Substitutions in an antibody Fv modelled against EIF1AD

The target is the probable RNA-binding protein EIF1AD of Bemisia tabaci.

Target sequence: MTEPTAEQKIVKILSGKGNYLHEAELPDKTKFLISMPSKFRRNVWIKNGDFVIVDPIKEGNKVKGEISKVLTKDYIKYLRTANCWPEEFDEVKNEVSNRPPIEDSYSSSSSSDSE

Starting Fv, with heavy and light chains each numbered sequentially: VH: EVQLVESGGGLVQPGGSLRLSCAASGFTISDFSMHWVRQAPGKGLEWVASINPLFDILSYADSVKGRFTISADTSKNTAYLQMNSLRAEDTAVYYCARNLNTPFAYWGQGTLVTVSS VL: DIQMTQSPSSLSASVGDRVTITCRASQSIDIYLAWYQQKPGKAPKLLIYSSRRLRSGVPSRFSGSRSGTDFTLTISSLQPEDFATYYCQQYDYSPTTFGQGTKVEIK

The two are predicted to dock like this:
């Protein structure tokens, strides 16, 4: 497990777009399209809400980043310990609401992570 | 300490051009998104443009698309707003802003742009 | 674009009053709402982000809350330095948009 370089950023996966493309979000809510390199395709599963490390693609028109690493829960714990985790993605206890909880909410996360 | 200093405002005729600068200190602008927000006299706040210099992600308000260009020079730690085809409704104080881990945590003091014959 | 409707547009209050300002989003923005204070001739100052989190250094008399798409800024006991204009901002969707502002004036 390695820390992001100065030119790499951690982003959150919002949705798949087919053909190994994903919409992703920077900590400041900036959204952009990223690609998954072929070396990850058969070995890595990505779902909405997962986190990845990306490299910029400055010459790209539509696709602005490329996935360098897919972050498992253990990798995220490592990054928190290394003080490399963006606080913006730490949403625990961000919300106290006096409206009723959404009763039909279900966790869609399968806990199967690759390393 | 984080500081943002805008410059380049002034009086310009309709159809004219003006370039605003936002000199940043206390941080490296390639690490953050930089933003321009304007406020017409006696009016509210309106977002104008944003740049993420690392990923080269640019965005613009519909009211300025095709007329304004945001850019950054990381060697000078400075963001720019090139304003072309200026209109009277572009008259405003223009603020430069940077996010922290949230929206616009740091602001400059603003620079006034007046578009008038 | 997401419209942010602030109310009231202005209010008059005395020192010590409890003041409540409301901001309504035209669609869901989750928790991603900020509140700013602006005094004449000055840049806006971030008070609250993520609907209810106080920025470091902001007095605890300021608080934020959320109910669906309705967001509230409360000043529990108004101080003389709190007379200003307040803006909400959604930052969930591009373009980021601001409310029209609420001017808090001395009675």
């Amino acid at each position: 497990m390695t820390e992001p370089t100065a030119e790499q950023k951690i982003v959150k996966i919002l949705s798949g777009k087919g053909n190994y493309l994903h919409e992703a979000e920077l900590p400041d809510k900036t959204k952009f399209l990223i690609s998954m390199p072929s070396k990850f395709r058969r070995n890595v599963w990505i779902k909405n809400g997962d986190f990845v490390i990306v490299d910029p693609i400055k010459e790209g028109n539509k696709v602005k980043g490329e996935i360098s690493k897919v972050l498992t829960k253990d990798y995220i714990k490592y990054l928190r310990t290394a003080n490399c985790w963006p606080e913006e993605f730490d949403e625990v206890k961000n919300e106290v609401s006096n409206r009723p909880p959404i009763e039909d909410s279900y966790s869609s996360s399968s806990s199967s992570d690759s390393e | 300490e984080v500081q943002l200093v805008e410059s380049g405002g002034g009086l310009v005729q309709p159809g004219g051009s003006l370039r605003l600068s936002c000199a940043a200190s206390g941080f490296t602008i390639s690490d953050f998104s930089m933003h321009w927000v304007r406020q017409a006299p006696g009016k509210g706040l309106e977002w104008v443009a944003s740049i993420n210099p690392l990923f080269d992600i640019l965005s613009y308000a519909d009211s300025v698309k095709g007329r304004f260009t945001i850019s950054a020079d990381t060697s000078k730690n400075t963001a720019y707003l090139q304003m072309n085809s200026l209109r009277a409704e572009d008259t405003a104080v223009y603020y430069c802003a940077r996010n922290l881990n949230t929206p616009f945590a740091y602001w400059g003091q603003g620079t006034l742009v007046t578009v008038s014959s | 674009d997401i419209q942010m409707t602030q109310s009231p547009s202005s209010l008059s209050a005395s020192v010590g009053d409890r003041v409540t300002i409301t901001c309504r989003a035209s669609q869901s923005i989750d928790i991603y709402l900020a509140w700013y204070q602006q005094k004449p001739g000055k840049a806006p100052k971030l008070l609250i982000y993520s609907s209810r989190r106080l920025r470091s250094g902001v007095p605890s008399r300021f608080s934020g809350s959320r109910s669906g798409t309705d967001f509230t800024l409360t000043i529990s006991s108004l101080q003389p330095e709190d007379f200003a204009t307040y803006y909400c901002q959604q930052y969930d969707y591009s373009p980021t948009t601001f409310g029209q502002g609420t001017k808090v004036e001395i009675k």

All structures and binding effects here are computed predictions, not experimental measurements.

Trial 1. Heavy S33E replaces a CDR-H1 serine that hydrogen-bonds to target Asp28. Predicted binding is greatly weakened relative to the starting design, which remains the reference. No reliable pose emerges, plausibly because a longer, negative side chain crowds and repels the aspartate.

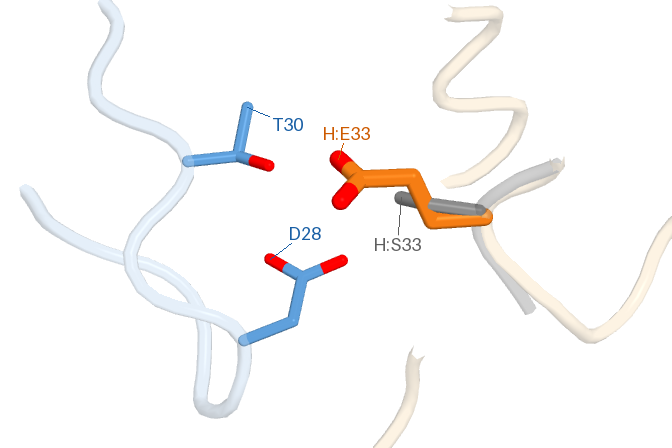
Heavy S33E beside target Asp28 and Thr30, with the old side chain gray, the new orange and target residues blue. Dashes in these pictures mark polar contacts in a single prediction; some don't hold up in repeat predictions, and the text doesn't count them.

Trial 2. Heavy I57K and light Y32A/D92F alter three contacts. Heavy Ile57 rests against target Thr30, Phe32 and Lys64; light Tyr32 lies against target Lys29, with which light Asp92 forms a salt bridge. Judged against the reference, the predicted hold is far looser. The complex cannot be modelled confidently, and the lost packing and lost charge pair cannot be weighed separately.

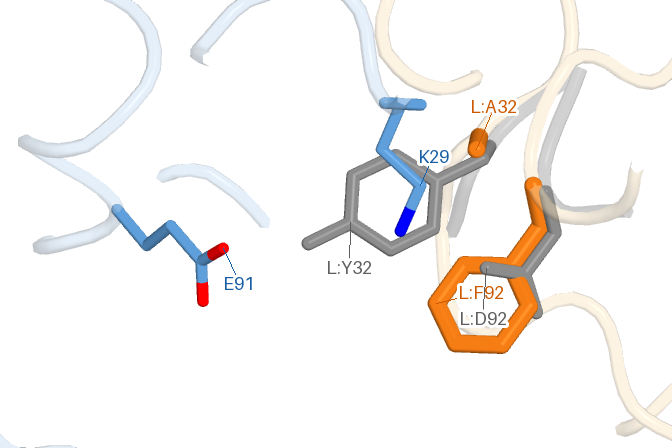
Light Y32A/D92F near target Lys29 and Glu91.

Trial 3. Heavy D56T/I57Y and light Y91F change heavy Asp56, whose backbone hydrogen-bonds to target Lys64, its neighbor Ile57, and light Tyr91, which touches target Lys29. The variant is expected to bind much less tightly. Its placement is uncertain; tyrosine may be too bulky at heavy 57, but that substitution is not isolated.

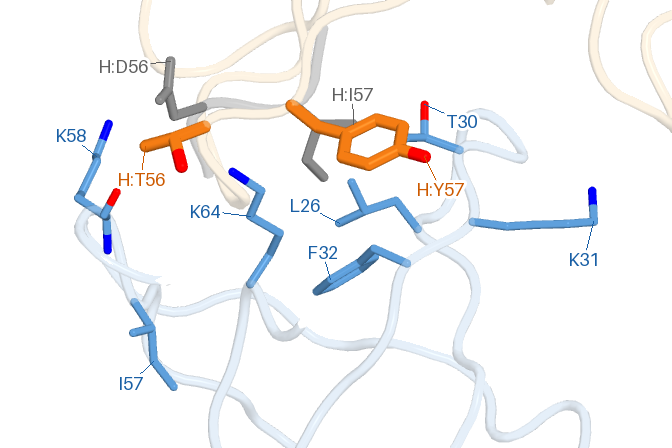
Heavy D56T/I57Y near target Thr30, Phe32 and Lys64.

Trial 4. Heavy N101K replaces a CDR-H3 asparagine that hydrogen-bonds to target Glu87 and leans on Glu88. The computed verdict is favorable, and the variant becomes the reference. The lysine forms a salt bridge with Glu87 and retains the Glu88 contact, while a shifted pose brings heavy Leu100 against target Asp113. A positive charge probably suits this acidic helix.

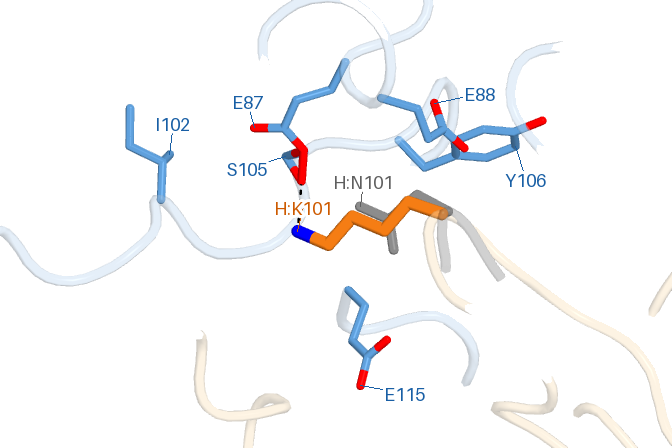
Heavy N101K beside target Glu87 and Glu88.

Trial 5. Heavy F55I replaces the CDR-H2 ring nestled among target Lys9, Leu26, Phe32, Val54 and Pro56. With isoleucine, modelled binding appears sharply diminished. No dependable pose is found, suggesting that this largely nonpolar pocket needs a particular shape as well as hydrophobicity.

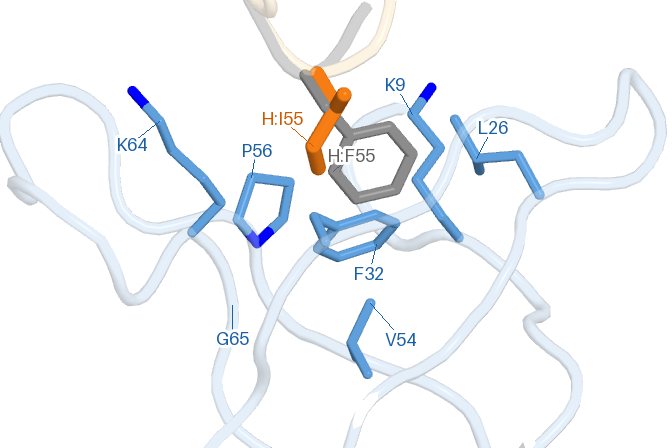
Heavy F55I among target Lys9, Leu26, Phe32, Val54 and Pro56.

Trial 6. Heavy F55W puts a larger aromatic group in place of the same pocket-bound ring. The prediction is binding much weaker than the reference's. The model settles on no clear arrangement, and the indole may exceed the available space.

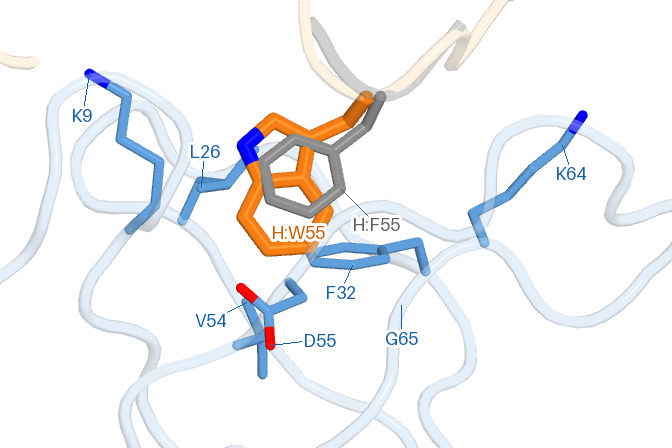
Heavy F55W near target Lys9, Leu26, Phe32 and Val54.

Trial 7. Heavy F55L exchanges that ring, with its contacts to target Phe32 and Val54, for a flexible aliphatic side chain. Against the reference, the computed hold is far looser. The pose is again unresolved; leucine presumably cannot reproduce phenylalanine's broad, flat surface.

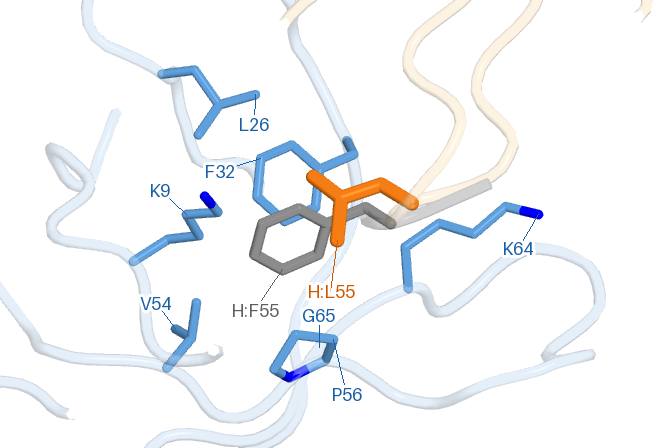
Heavy F55L among target Leu26, Phe32, Val54 and Pro56.

Trial 8. Heavy N99Q accompanies light Y49R/S56F/D92W. Heavy Asn99 hydrogen-bonds to target Asp28 and light Asp92 pairs with target Lys29, whereas light Tyr49 and Ser56 have no stable contacts. The variant is predicted to bind less tightly, so the reference stands. Heavy Gln99 bonds to the Asp28 backbone, light Arg49 bridges to target Glu91 and Asp113, and light Phe56 grazes the target's tail. Light Trp92 touches Lys29 but cannot pair with its charge, and light Tyr91 loses contact with it. Those losses may outweigh the new salt bridges.

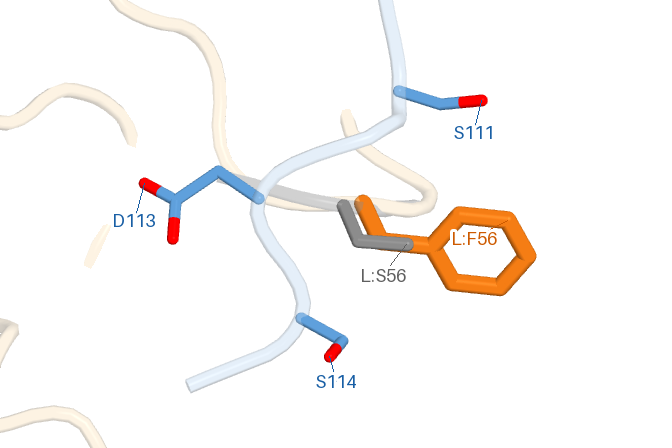
Light S56F near target Ser111, Asp113 and Ser114.

Trial 9. Heavy F55Y adds a hydroxyl to the ring lying against target Phe32, Val54 and Pro56. The predicted verdict is strongly unfavorable. No trustworthy pose results. With smaller, larger and more polar replacements all faring badly, the pocket seems closely matched to phenylalanine.

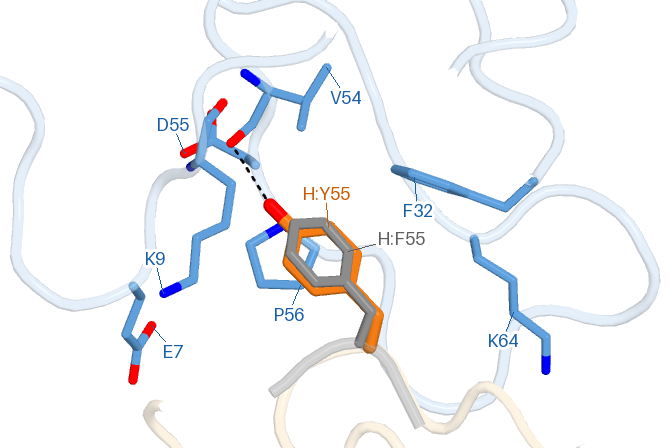
Heavy F55Y near target Glu7, Lys9, Phe32 and Val54.

Trial 10. Heavy L100F and light Y91S replace a leucine touching target Asp113 and Glu115 and a tyrosine touching target Lys29. In their presence, computed binding appears enhanced, giving a new reference. Both new residues make only marginal contact. The pose shifts, however, bringing heavy Thr102 against target Asp28 and Lys29 and light Ile31 against target Glu91, while several contacts lapse, including a salt bridge from light Asp30 to target Lys93. The gain may come from this reseating, and neither substitution can claim it alone.

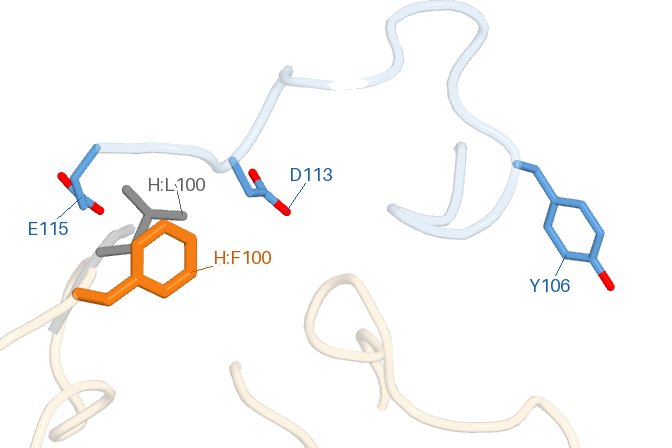
Heavy L100F near target Tyr106, Asp113 and Glu115.

Trial 11. Heavy I29L/S33T and light S94T change the serine bonded to target Asp28 and two residues without lasting target contacts. Predicted binding improves, and this variant becomes the reference. Heavy Thr33 hydrogen-bonds to both target Asp28 and Thr30, and in the adjusted pose light Asp92 gains a backbone hydrogen bond to target Lys31. The other two new residues stay off the target. A small hydroxyl side chain seems to suit heavy 33, although its contribution is not isolated.

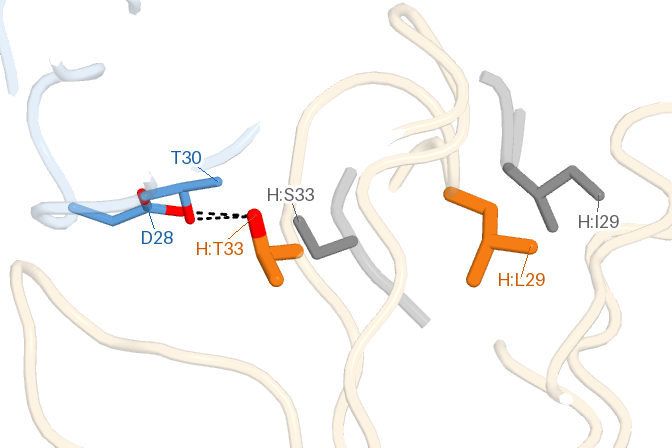
Heavy I29L/S33T, shown with target Asp28 and Thr30.

Trial 12. Heavy F100Y accompanies light I31N/R52H/S56H. Light Ile31 lies against target Glu91, Val92 and Glu95, and light Arg52 pairs with Glu95 and bonds to the target's Asn94 backbone; the other two have no persistent contacts. Compared with the reference, the modelled hold is looser. The pose moves, and none of the four new residues engages the target steadily. Losing both light-chain contacts with this helix is a likely cause, despite a new hydrogen bond from heavy Asn99 to target Asp28.

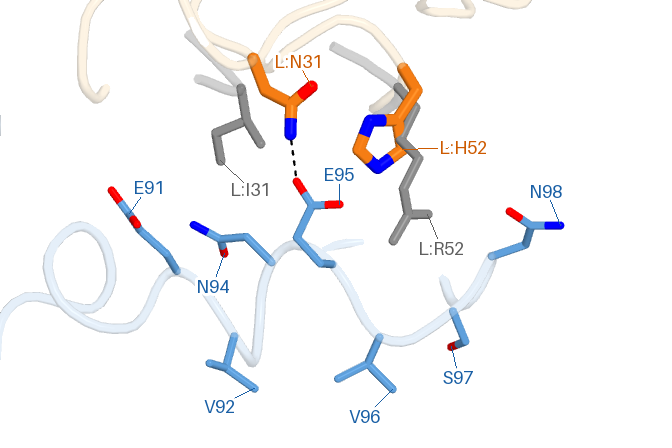
Light I31N/R52H beside target Glu91, Val92, Asn94 and Glu95.

Trial 13. Heavy K101R accompanies light D30G/R52S/Y93E. Heavy Lys101 now pairs with target Glu87 and Glu91, and light Arg52 with target Glu95; light Asp30 and Tyr93 only brush target Val92 and Lys31, respectively. The variant is expected to bind about as tightly, and the reference is retained. Heavy Arg101 keeps the Glu87 bridge but not the one to Glu91. Light Ser52 loses contact, yet the pose shifts and light Arg66 pairs with Glu95, perhaps compensating.

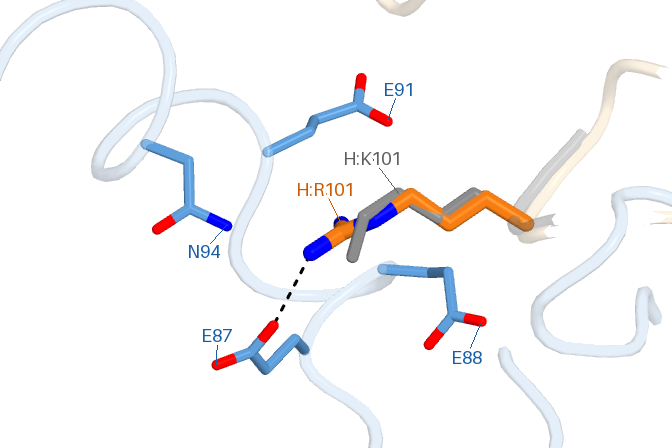
Heavy K101R near target Glu87, Glu88 and Glu91.

Trial 14. Heavy I57P replaces the isoleucine resting on target Thr30, Phe32 and Lys64. The computed verdict is decidedly unfavorable. No credible pose is obtained. Proline offers less reach and constrains the backbone, which may disturb the loop carrying heavy Phe55.

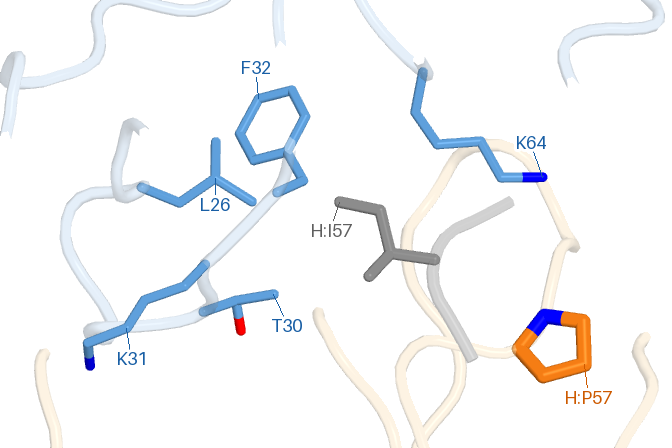
Heavy I57P near target Thr30, Phe32 and Lys64.

Trial 15. Heavy F55Y/T102P and light Y93W alter the pocket phenylalanine, the threonine against target Asp28 and Lys29, and a tyrosine skimming target Lys31. With these substitutions, predicted binding appears greatly diminished. Heavy Tyr55 hydrogen-bonds to the target backbone at Glu7, Lys9 and Val54, heavy Pro102 meets target Tyr106, and light Trp93 remains peripheral. In the shifted pose, heavy Leu54 leaves target Lys9 and Pro56, and heavy Lys101 loses its bridge to target Glu87. The added bonds apparently do not repay these losses, consistent with the result for F55Y alone.

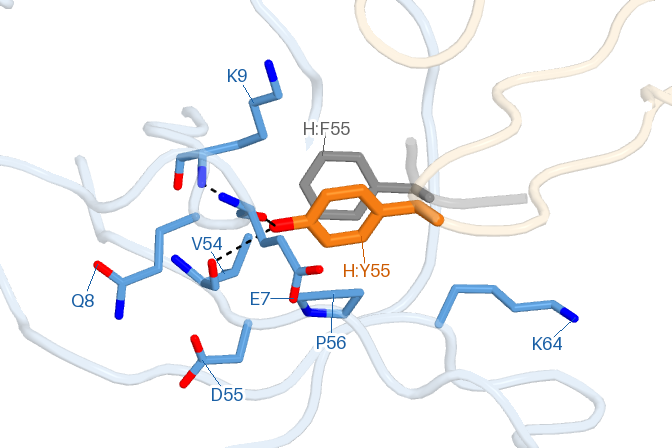
Heavy F55Y near target Glu7, Lys9, Val54 and Pro56.

Trial 16. Heavy N52T replaces an asparagine in faint contact with target Leu26. Predicted binding is essentially unchanged, and the reference stays. The threonine lightly touches target Leu26 and Thr30, while a pose shift costs heavy Thr33 its bond to Thr30. That bond may therefore matter little.

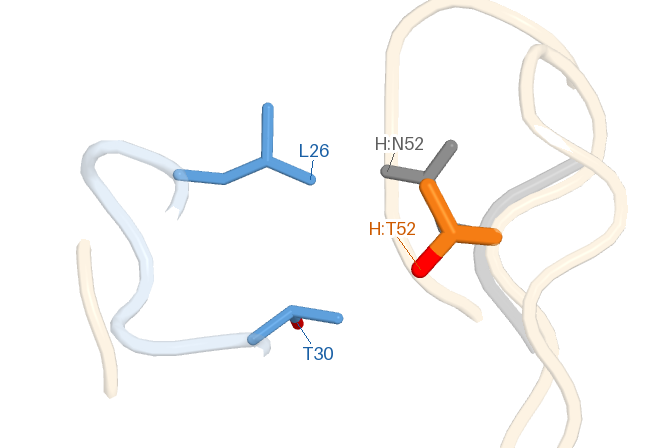
Heavy N52T beside target Leu26 and Thr30.

Trial 17. Heavy N52T/D56N/A105G and light Y93E are combined. Heavy Asp56 holds target Lys64 by a backbone hydrogen bond and a salt bridge; heavy Asn52 and light Tyr93 are marginal contacts, and heavy Ala105 makes no steady one. Judged against the reference, the predicted hold is firmer, and the variant takes its place. Heavy Asn56 keeps only the backbone bond, heavy Phe100 gains contact with target Glu115, and heavy Thr33 again loses its bond to target Thr30. Heavy Gly105 and light Glu93 stay clear of the target. These contacts do not readily explain the gain, and N52T alone was neutral.

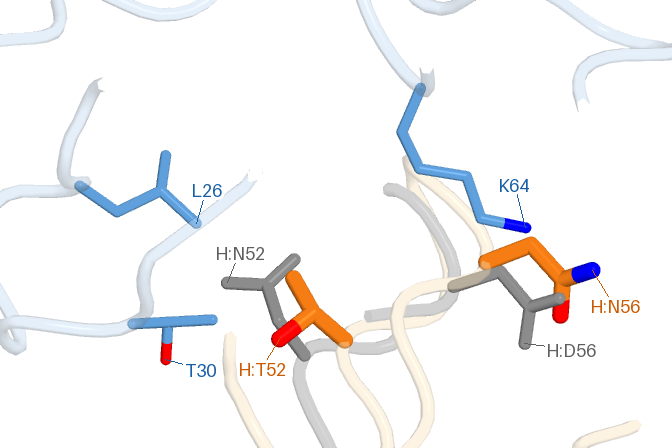
Heavy N52T/D56N near target Leu26, Thr30 and Lys64.

Trial 18. Heavy K101R and light R52S replace residues salt-bridged to target Glu87 and Glu95, respectively. The variant is expected to bind about as tightly as the reference, which is kept. Heavy Arg101 pairs with both target Glu87 and Glu91, while light Ser52 loses contact and light Ile31 leaves target Val92. The gains and losses may cancel.

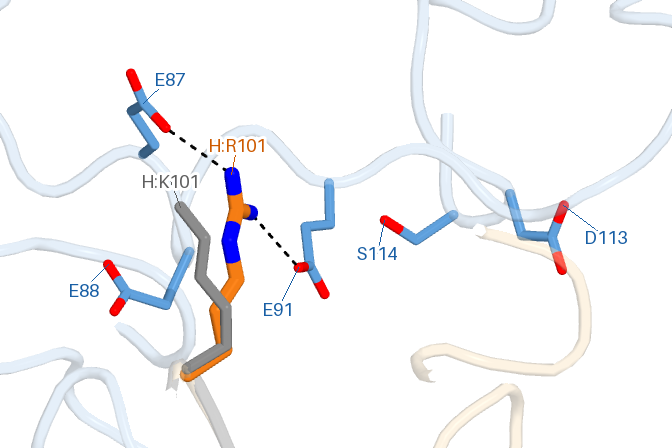
Heavy K101R near target Glu87, Glu88 and Glu91.

The best design is the variant from trial 17, predicted to bind far better than the start. It carries heavy I29L/S33T/N52T/D56N/L100F/N101K/A105G and light Y91S/Y93E/S94T.

Final sequence: VH: EVQLVESGGGLVQPGGSLRLSCAASGFTLSDFTMHWVRQAPGKGLEWVASITPLFNILSYADSVKGRFTISADTSKNTAYLQMNSLRAEDTAVYYCARNFKTPFGYWGQGTLVTVSS VL: DIQMTQSPSSLSASVGDRVTITCRASQSIDIYLAWYQQKPGKAPKLLIYSSRRLRSGVPSRFSGSRSGTDFTLTISSLQPEDFATYYCQQSDETPTTFGQGTKVEIK

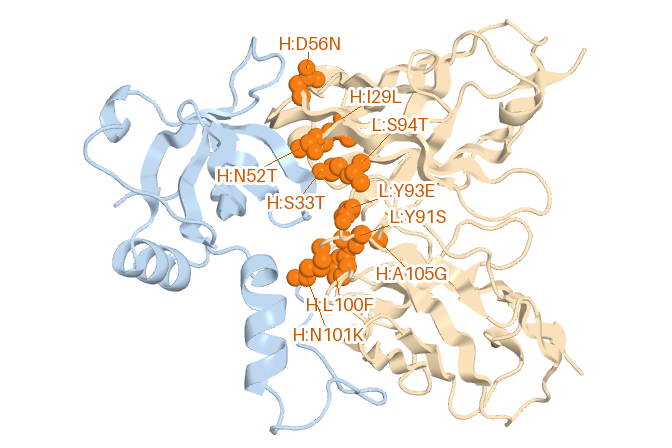
The final complex, with the target pale blue, the binder pale orange and side chains differing from the start as orange spheres.

The predictions favor phenylalanine at heavy 55, in the pocket formed by target Lys9, Phe32, Val54 and Pro56, flanked by nonpolar heavy Leu54 and Ile57. At the target's Asp28–Lys31 stretch, they favor a small hydroxyl side chain at heavy 33, packing from heavy Thr102 and light Tyr32, and an acid at light 92 facing target Lys29, though the last three were never varied alone. The target's acidic surface from Glu87 to Glu95 suits a positive charge at heavy 101 and apparently a nonpolar contact at light 31. The salt bridges from light 52 and heavy 56 seem dispensable in the combinations tried.

The models argue against isoleucine, leucine, tryptophan or tyrosine at heavy 55, proline at heavy 57, and glutamate at heavy 33. New hydrogen bonds or salt bridges bring no predicted advantage in the variants that also give up several established contacts.